The target is methylmalonyl-CoA epimerase.

Target sequence: MAPTQPNASSTANTATFLGNPMEICLVTRDYKRTISGLHALGVGPWRCYTFSPANTTNQTYRGQSSAFTLRVCFAELSPTMVYEVIQPVSGPNIFQEYLDAHGEGVHHIAYDMNGIPFEERVKKFEERGFVMSQGGSWMGKNHFAFFETEERTGTCFETYEFPADWDYPEPEEWFPQAP

Starting minibinder sequence: DLDKMTLEELKAESKKVLKKMAEMPQSSKYNMAMHFLRRKRAMPKDREILRKALEVVRNIADGDDFSIDDFERVR

A model of the two together, with the target as the first chain:
């Protein structure tokens, strides 16, 4: 009888295709109130953008083409985590669904999926029974996807990627001010 | 020598490092480092923050291990 090696599995991590979490997102009806409150708790400065059909291509919502507009704000929570605040503005989108059903709250967590190719990320969710609920490409280059994970996991999962030469656009707004 | 680079030179150098890392076998470590550097490249007019961030991230690209503490020292 071979002895068990109690530490043989200690090098096993719970390595997951999800990789590392990189973002927590709140959905709100009033982004300015929300980022102001988070700033009072030490989260900031905030850079704020508008995602719209003018700058975000290939928008989809529940398997159909969409034309949503969102106010999207980012702050560094830590070197490895971004806090995001989204206020839906118009058009069919999952953030308005959440507000209508639940009010304001934590909407999703984003994962880097170990940097694998974007189409493979979508496939890995679909193979496990989770279809994409929303997607698009900010500035045509920042691809993002949200998945129908809420019922079976308690929250929405997202992944997104940037091209190697990504530069953030100049924010429309800094809050409380540019650093 | 990062200490002697202007902000614009650091922005150019950081772009080269990001390109190099994107061509390497991908991992959560490299992805996190690249996201961190992209955010620091977007900070207005803060040469010293970008210089420190680039030093940390370039070391990671050269094969060094990283910890959250390494990033926290970029201030």
């Amino acid at each position: 009888m071979a002895p068990t090696q109690p530490n043989a599995s200690s090098t096993a991590n719970t390595a997951t295709f999800l990789g590392n979490p990189m973002e927590i997102c709140l959905v709100t009806r009033d982004y300015k109130r929300t980022i102001s409150g988070l700033h009072a708790l030490g989260v900031g400065p905030w850079r704020c953008y508008t995602f719209s059909p003018a700058n975000t291509t290939n928008q989809t919502y529940r398997g159909q083409s969409s034309a949503f507009t969102l106010r999207v704000c980012f702050a560094e929570l830590s070197p490895t985590m971004v806090y995001e605040v989204i206020q839906p503005v118009s058009g069919p989108n999952i953030f308005q669904e959440y507000l209508d059903a639940h009010g304001e709250g934590v909407h999703h967590i984003a994962y880097d999926m170990n940097g694998i190719p974007f189409e493979e990320r979508v496939k890995k969710f679909e193979e496990r029974g989770f279809v994409m609920s929303q997607g698009g490409s900010w500035m045509g280059k920042n691809h993002f996807a949200f998945f129908e994970t809420e019922e079976r996991t308690g929250t929405c999962f997202e992944t997104y990627e940037f091209p190697a030469d990504w530069d953030y656009p100049e924010p429309e707004e800094w809050f409380p001010q540019a650093p | 020598d990062l200490d002697k680079m202007t902000l614009e030179e650091l922005k150019a150098e950081s772009k080269k490092v990001l390109k190099k890392m994107a061509e390497m076998p991908q991992s959560s470590k490299y992805n996190m480092a690249m996201h961190f550097l992209r955010r620091k490249r977007a900070m207005p007019k803060d040469r010293e923050i970008l210089r420190k961030a680039l030093e940390v991230v370039r070391n990671i690209a050269d094969g060094d291990d990283f910890s959250i503490d390494d990033f926290e020292r970029v201030r």

All structures and binding effects described here are computed estimates that only experiments could confirm.

The first variant, S27N, scores about level with the starting design, which remains the baseline. Serine at this binder loop position only grazes the target's N114, and asparagine does the same, so the larger polar group finds no new partner.

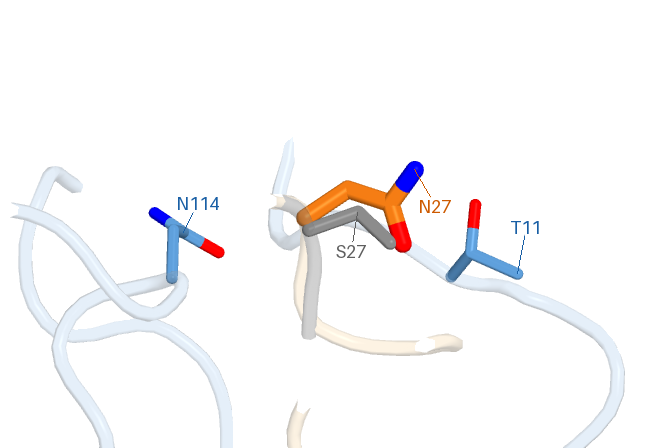
S27N near the target's T11 and N114, with the old side chain in gray, the new one in orange and target residues in blue. Throughout, dashed lines are the polar contacts of just the one model drawn; the description keeps to bonds found in a majority of the models.

M43Y is predicted to stabilize the complex. The methionine, in the loop after the binder's helix 2, rests on the target's P179. Tyrosine keeps that contact and adds a hydrogen bond to the target's E76, while binder K45 gains a backbone hydrogen bond with P179. Tyrosine plausibly suits this spot because its ring can lie against a proline while its hydroxyl reaches a carboxylate. M43Y joins the baseline.

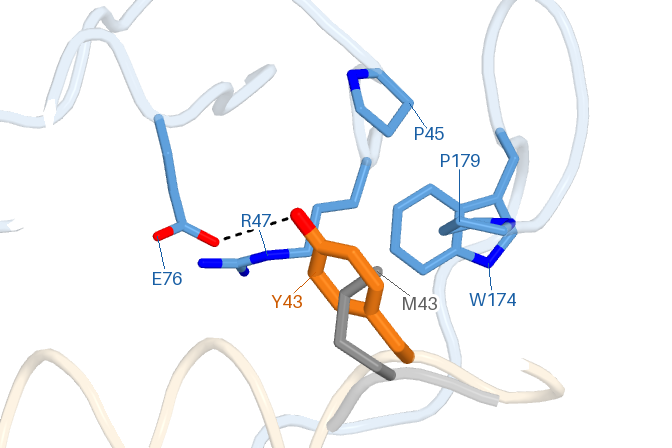
M43Y with the target's P45, R47, E76, W174 and P179.

Q26M/F36Y/P44D scores far below the baseline. Binder M26 settles against the target's G115, and Y36 lies on the target's P79 as phenylalanine did. Aspartate at binder position 44, however, gives up the proline's packing on the target's W174 and P179, and the neighboring Y43 and K45 lose their hold on P179 too. A disturbed loop may explain the drop, though no single edit can be blamed.

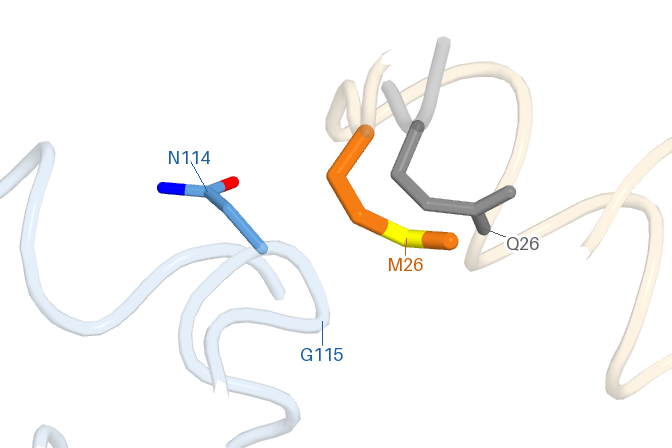
Q26M beside the target's N114 and G115.

The variant S28M/M32F/R39N, with all its edits in helix 2, is predicted to destabilize the complex severely. Binder position 28 still hydrogen bonds to the target's N20, now through its backbone, and position 32 still meets the target's T80. The conspicuous change is at binder R39, which formed a salt bridge with the target's E76, hydrogen bonded to the backbone of P79 and packed against V82 and Y168. The short, neutral asparagine only brushes this site, and the binder shifts its pose. Losing arginine's reach and charge is a likely cause, although the edits are not tested separately.

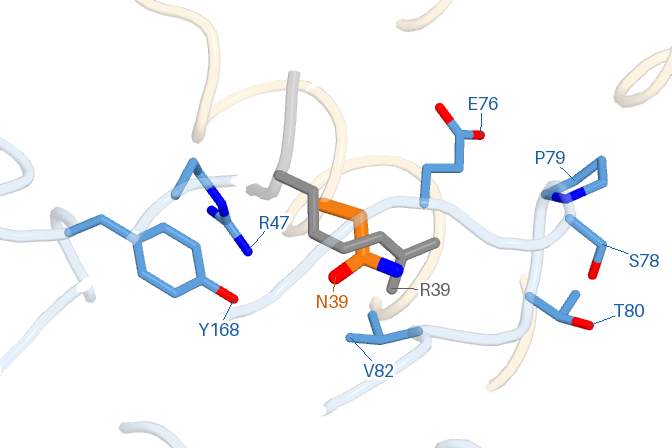
R39N among target residues including E76, P79, V82 and Y168.

With R41K/K45Q/D46F, the design falls far below the baseline. Lysine at position 41 of the binder's helix 2 preserves the salt bridge to the target's D167 and adds a hydrogen bond to the backbone of W166. In the following loop, binder F46 packs on the target's P179, but Q45 loses both the packing and the backbone hydrogen bond that lysine made there, and P44 also leaves P179. The new contacts evidently do not offset the combined cost.

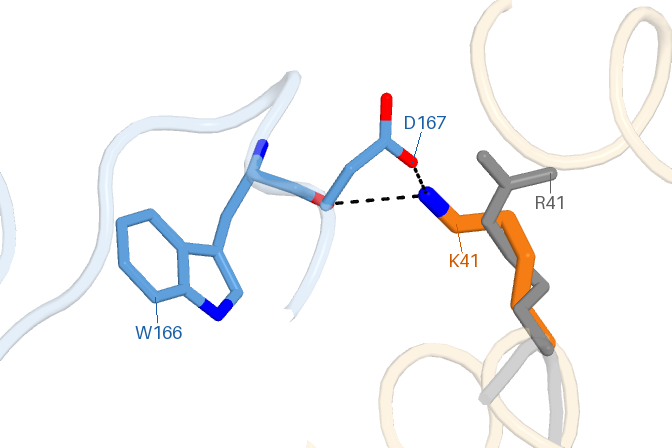
R41K with the target's W166 and D167.

K45N leaves the predicted stability essentially unchanged, and the baseline stands. Asparagine in this binder loop retains the packing and the backbone-to-backbone hydrogen bond with the target's P179. That bond needs no side-chain atom, and lysine's positive charge appears dispensable.

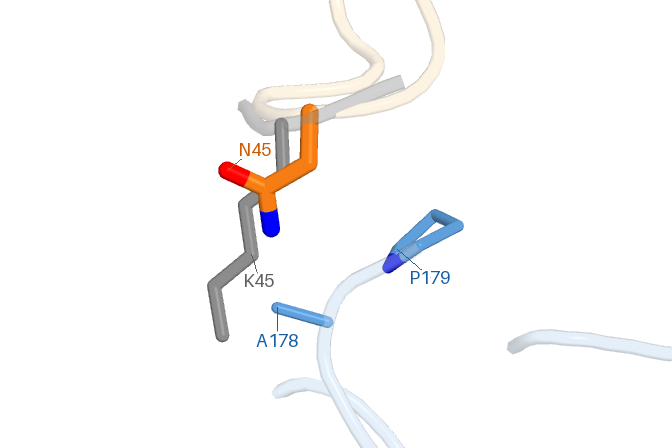
K45N next to the target's A178 and P179.

At the same position, K45M is predicted to destabilize the complex. Methionine makes no lasting contact with the target, so the backbone bond to P179 disappears. Binder H35 and R39 also lose some packing, despite new contacts such as a hydrogen bond from H35 to the target's D112. A side chain can thus matter to a backbone interaction, perhaps by influencing the shape of its loop.

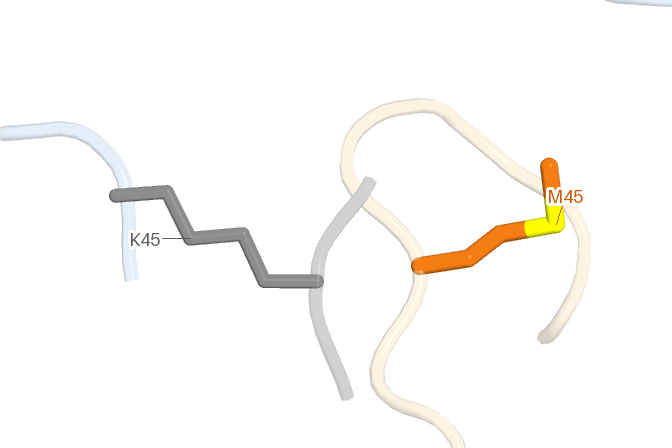
K45M, with the old binder laid onto the new pose and no target residue close enough to be drawn.

R41Y scores far below the baseline. Tyrosine hydrogen bonds to the backbone of the target's W166 but cannot replace arginine's salt bridge with D167. Nearby, binder Y43 loses its packing on the target's P179, and binder P44 comes away from W174. This single edit suggests that the acidic site favors a positive partner, that a bulky ring unsettles the adjoining loop, or both.

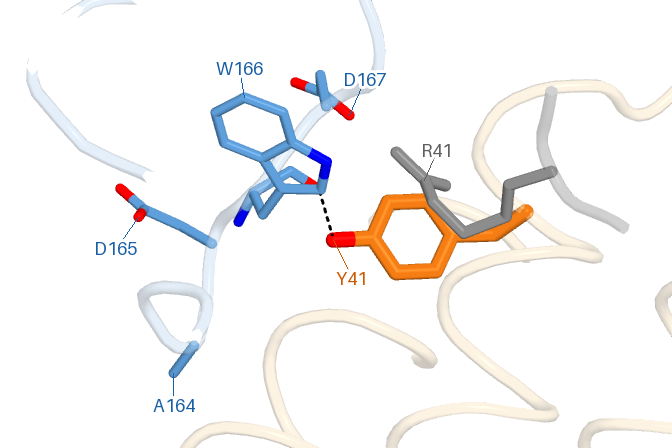
R41Y beside the target's A164, D165, W166 and D167.

F71M, in the binder's helix 4, makes no appreciable difference to the prediction and is not kept. Methionine covers the target's P79 as phenylalanine did, so this contact seems to need a nonpolar surface without requiring an aromatic ring.

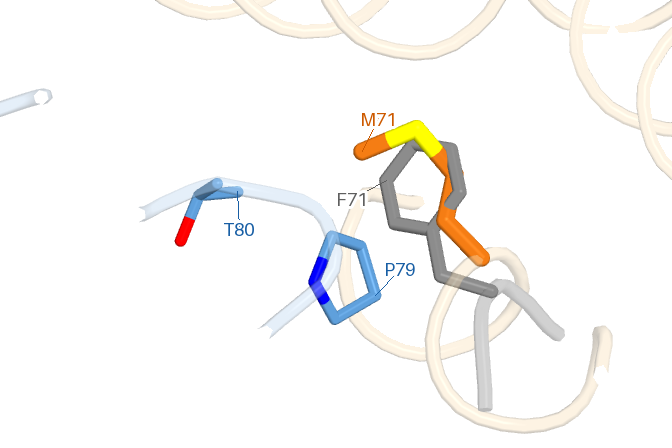
F71M with the target's P79 and T80.

Q26L/F36V/Y43W scores far below the baseline, and no reliable bound arrangement emerges for it. In the baseline, binder Q26 skims the target's N114, F36 lies on P79, and Y43 links E76 with P179. Valine offers less surface than phenylalanine, and tryptophan is bulkier than tyrosine and lacks its hydroxyl. Either could matter, but without a trustworthy pose the new contacts cannot be interpreted.

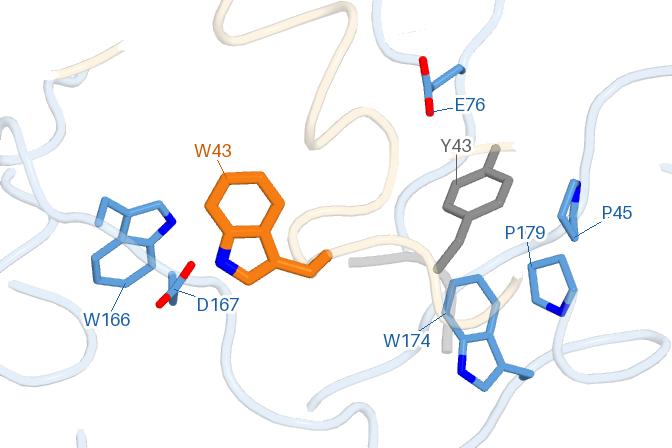
Y43W, with the variant laid onto the earlier design's pose, near target residues including E76, W174 and P179.

The edit K45V is predicted to destabilize the complex. Like methionine and glutamine before it, valine loses contact with the target's P179, and binder Y43 slips off that proline as well. Of the residues tried at binder position 45, only lysine and asparagine maintain the backbone bond. Polarity alone does not explain this, since glutamine is also polar, though it came with other edits. The loop may have particular conformational preferences here.

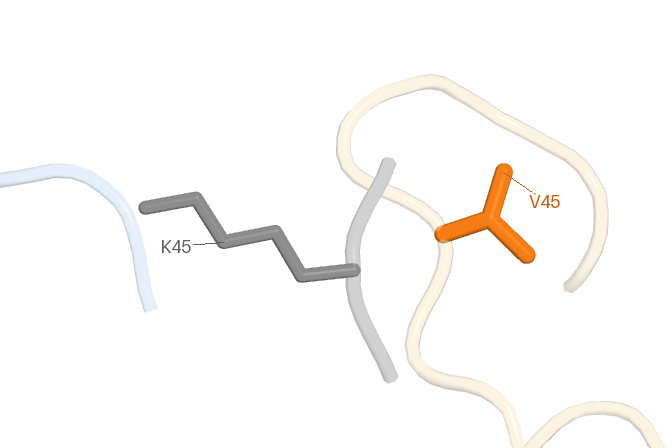
K45V, with the old binder laid onto the new pose and no target residue near enough to be shown.

N31Q scores above the baseline. Asparagine at this position in the binder's helix 2 packs on the target's D112, and glutamine, longer by a methylene group, reaches both D112 and G115. Binder R38 also regains its packing on the target's F162, while binder K40 loses some against E76. The extra reach probably improves the fit to this polar target loop, and glutamine's greater preference for helices may help. N31Q is carried forward.

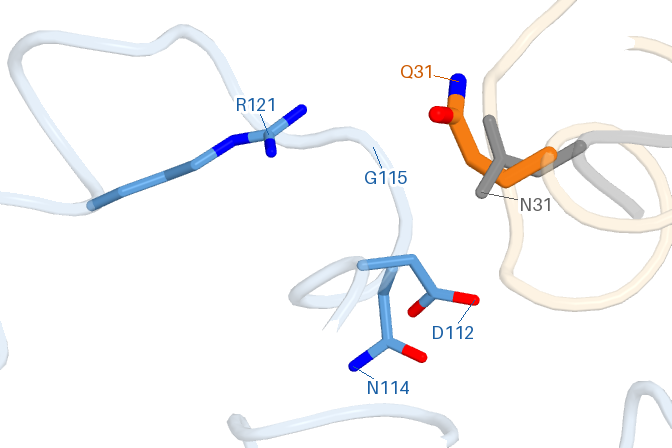
N31Q with the target's D112, N114, G115 and R121.

Reversing a charge with D46K has no clear effect on predicted stability. Lysine in this binder loop packs on the target's P179, which aspartate hardly reached, but the added contact brings no net benefit. The baseline keeps its aspartate.

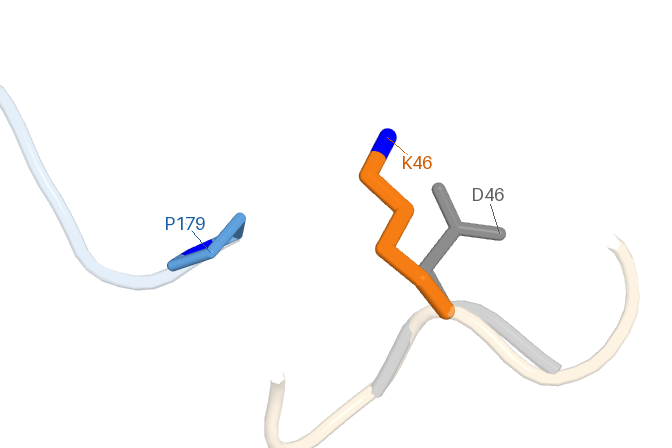
D46K beside the target's P179.

L18M/K29E/P44Q scores about the same as the baseline and is set aside. Binder position 18, in helix 1, remains at the fringe of the target's A164. Glutamate at binder position 29 trades lysine's packing on the target's A12 for a glancing contact with T11. Binder Q44 loses the proline's contacts with the target's W174 and P179, and binder K40 loses its salt bridge to E76. The contacts do not explain why these losses cost so little, but the result cautions against blaming the earlier P44D variant on the missing proline alone.

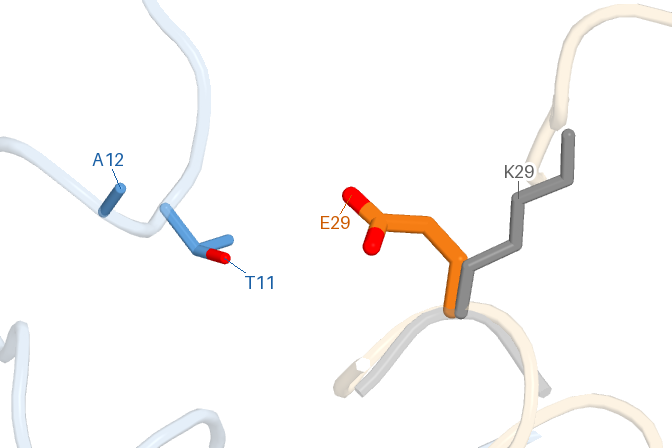
K29E near the target's T11 and A12.

F66Y is likewise neutral in the prediction, leaving the baseline as it is. Neither ring makes a persistent contact with the target from this binder loop, so the added hydroxyl has no steady partner across the interface.

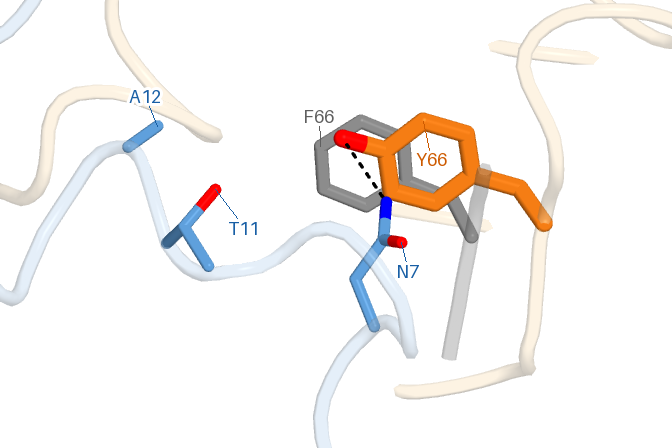
F66Y with the target's N7, T11 and A12.

K19I/M32Q/K45N is predicted to stabilize the complex and becomes the baseline. In the binder's helix 1, isoleucine packs on the target's A164 where lysine made no stable contact, and binder K15 gains packing on the target's D165. Binder Q32 keeps methionine's contact with the target's T80 but not with N20, while binder N45 keeps the backbone bond to P179 and packs against it. A nonpolar side chain meeting an alanine is an attractive explanation, and K45N alone was neutral on an earlier baseline, but the gain can be assigned only to the edits together.

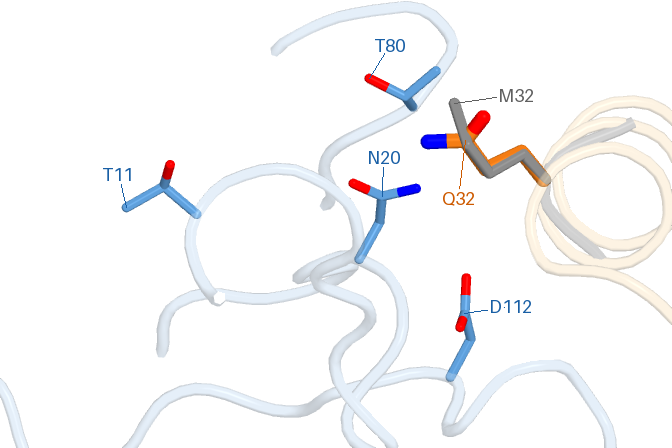
M32Q among the target's T11, N20, T80 and D112.

The best design overall is therefore K19I/N31Q/M32Q/M43Y/K45N, which scores far above the starting design and has a confidently predicted interface.

Final sequence: DLDKMTLEELKAESKKVLIKMAEMPQSSKYQQAMHFLRRKRAYPNDREILRKALEVVRNIADGDDFSIDDFERVR

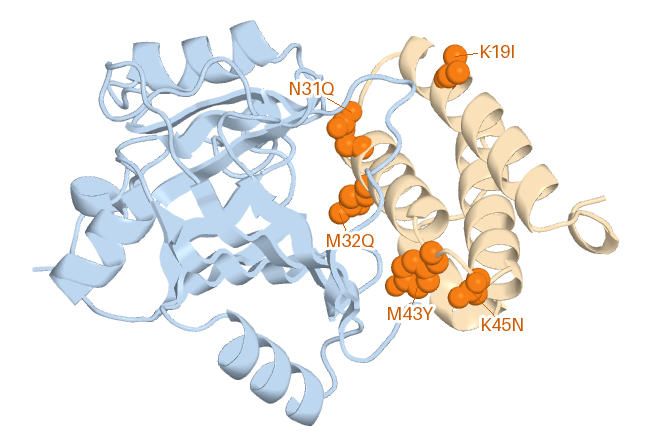
The whole final complex, with the target in pale blue, the binder in pale orange and the side chains that differ from the start as orange spheres.

The predictions favor a binder whose helix 2 presents long, positive side chains to the target's acidic residues. Binder R39 and K40 pair with the target's E76, and binder R41 and K15 pair with D167. The case for arginine is most direct at position 41, and suggestive at 39, where it also reaches the target's P79 backbone, V82 and Y168. Binder H35 and R38 pack around the target's F162, although neither was edited.

Around this center, the favored residues match the local surface. Binder Y43 offers a ring to the target's P179 and a hydroxyl to E76, and binder Q31 spans the target's D112 and G115. Lysine or asparagine at binder position 45 preserves the backbone bond to P179. Nonpolar side chains cover the target's P79 from binder positions 36 and 71, with methionine serving as well as phenylalanine at 71. Binder I19 against the target's A164 and Q32 against T80 are supported only in combination.

The predictions argue against tyrosine at binder position 41, against methionine or valine at 45 and, less directly, against a short neutral residue at 39. The substitutions tried alone at binder positions 27, 46 and 66 change little, and an added contact there or elsewhere is no guarantee of a more stable predicted complex.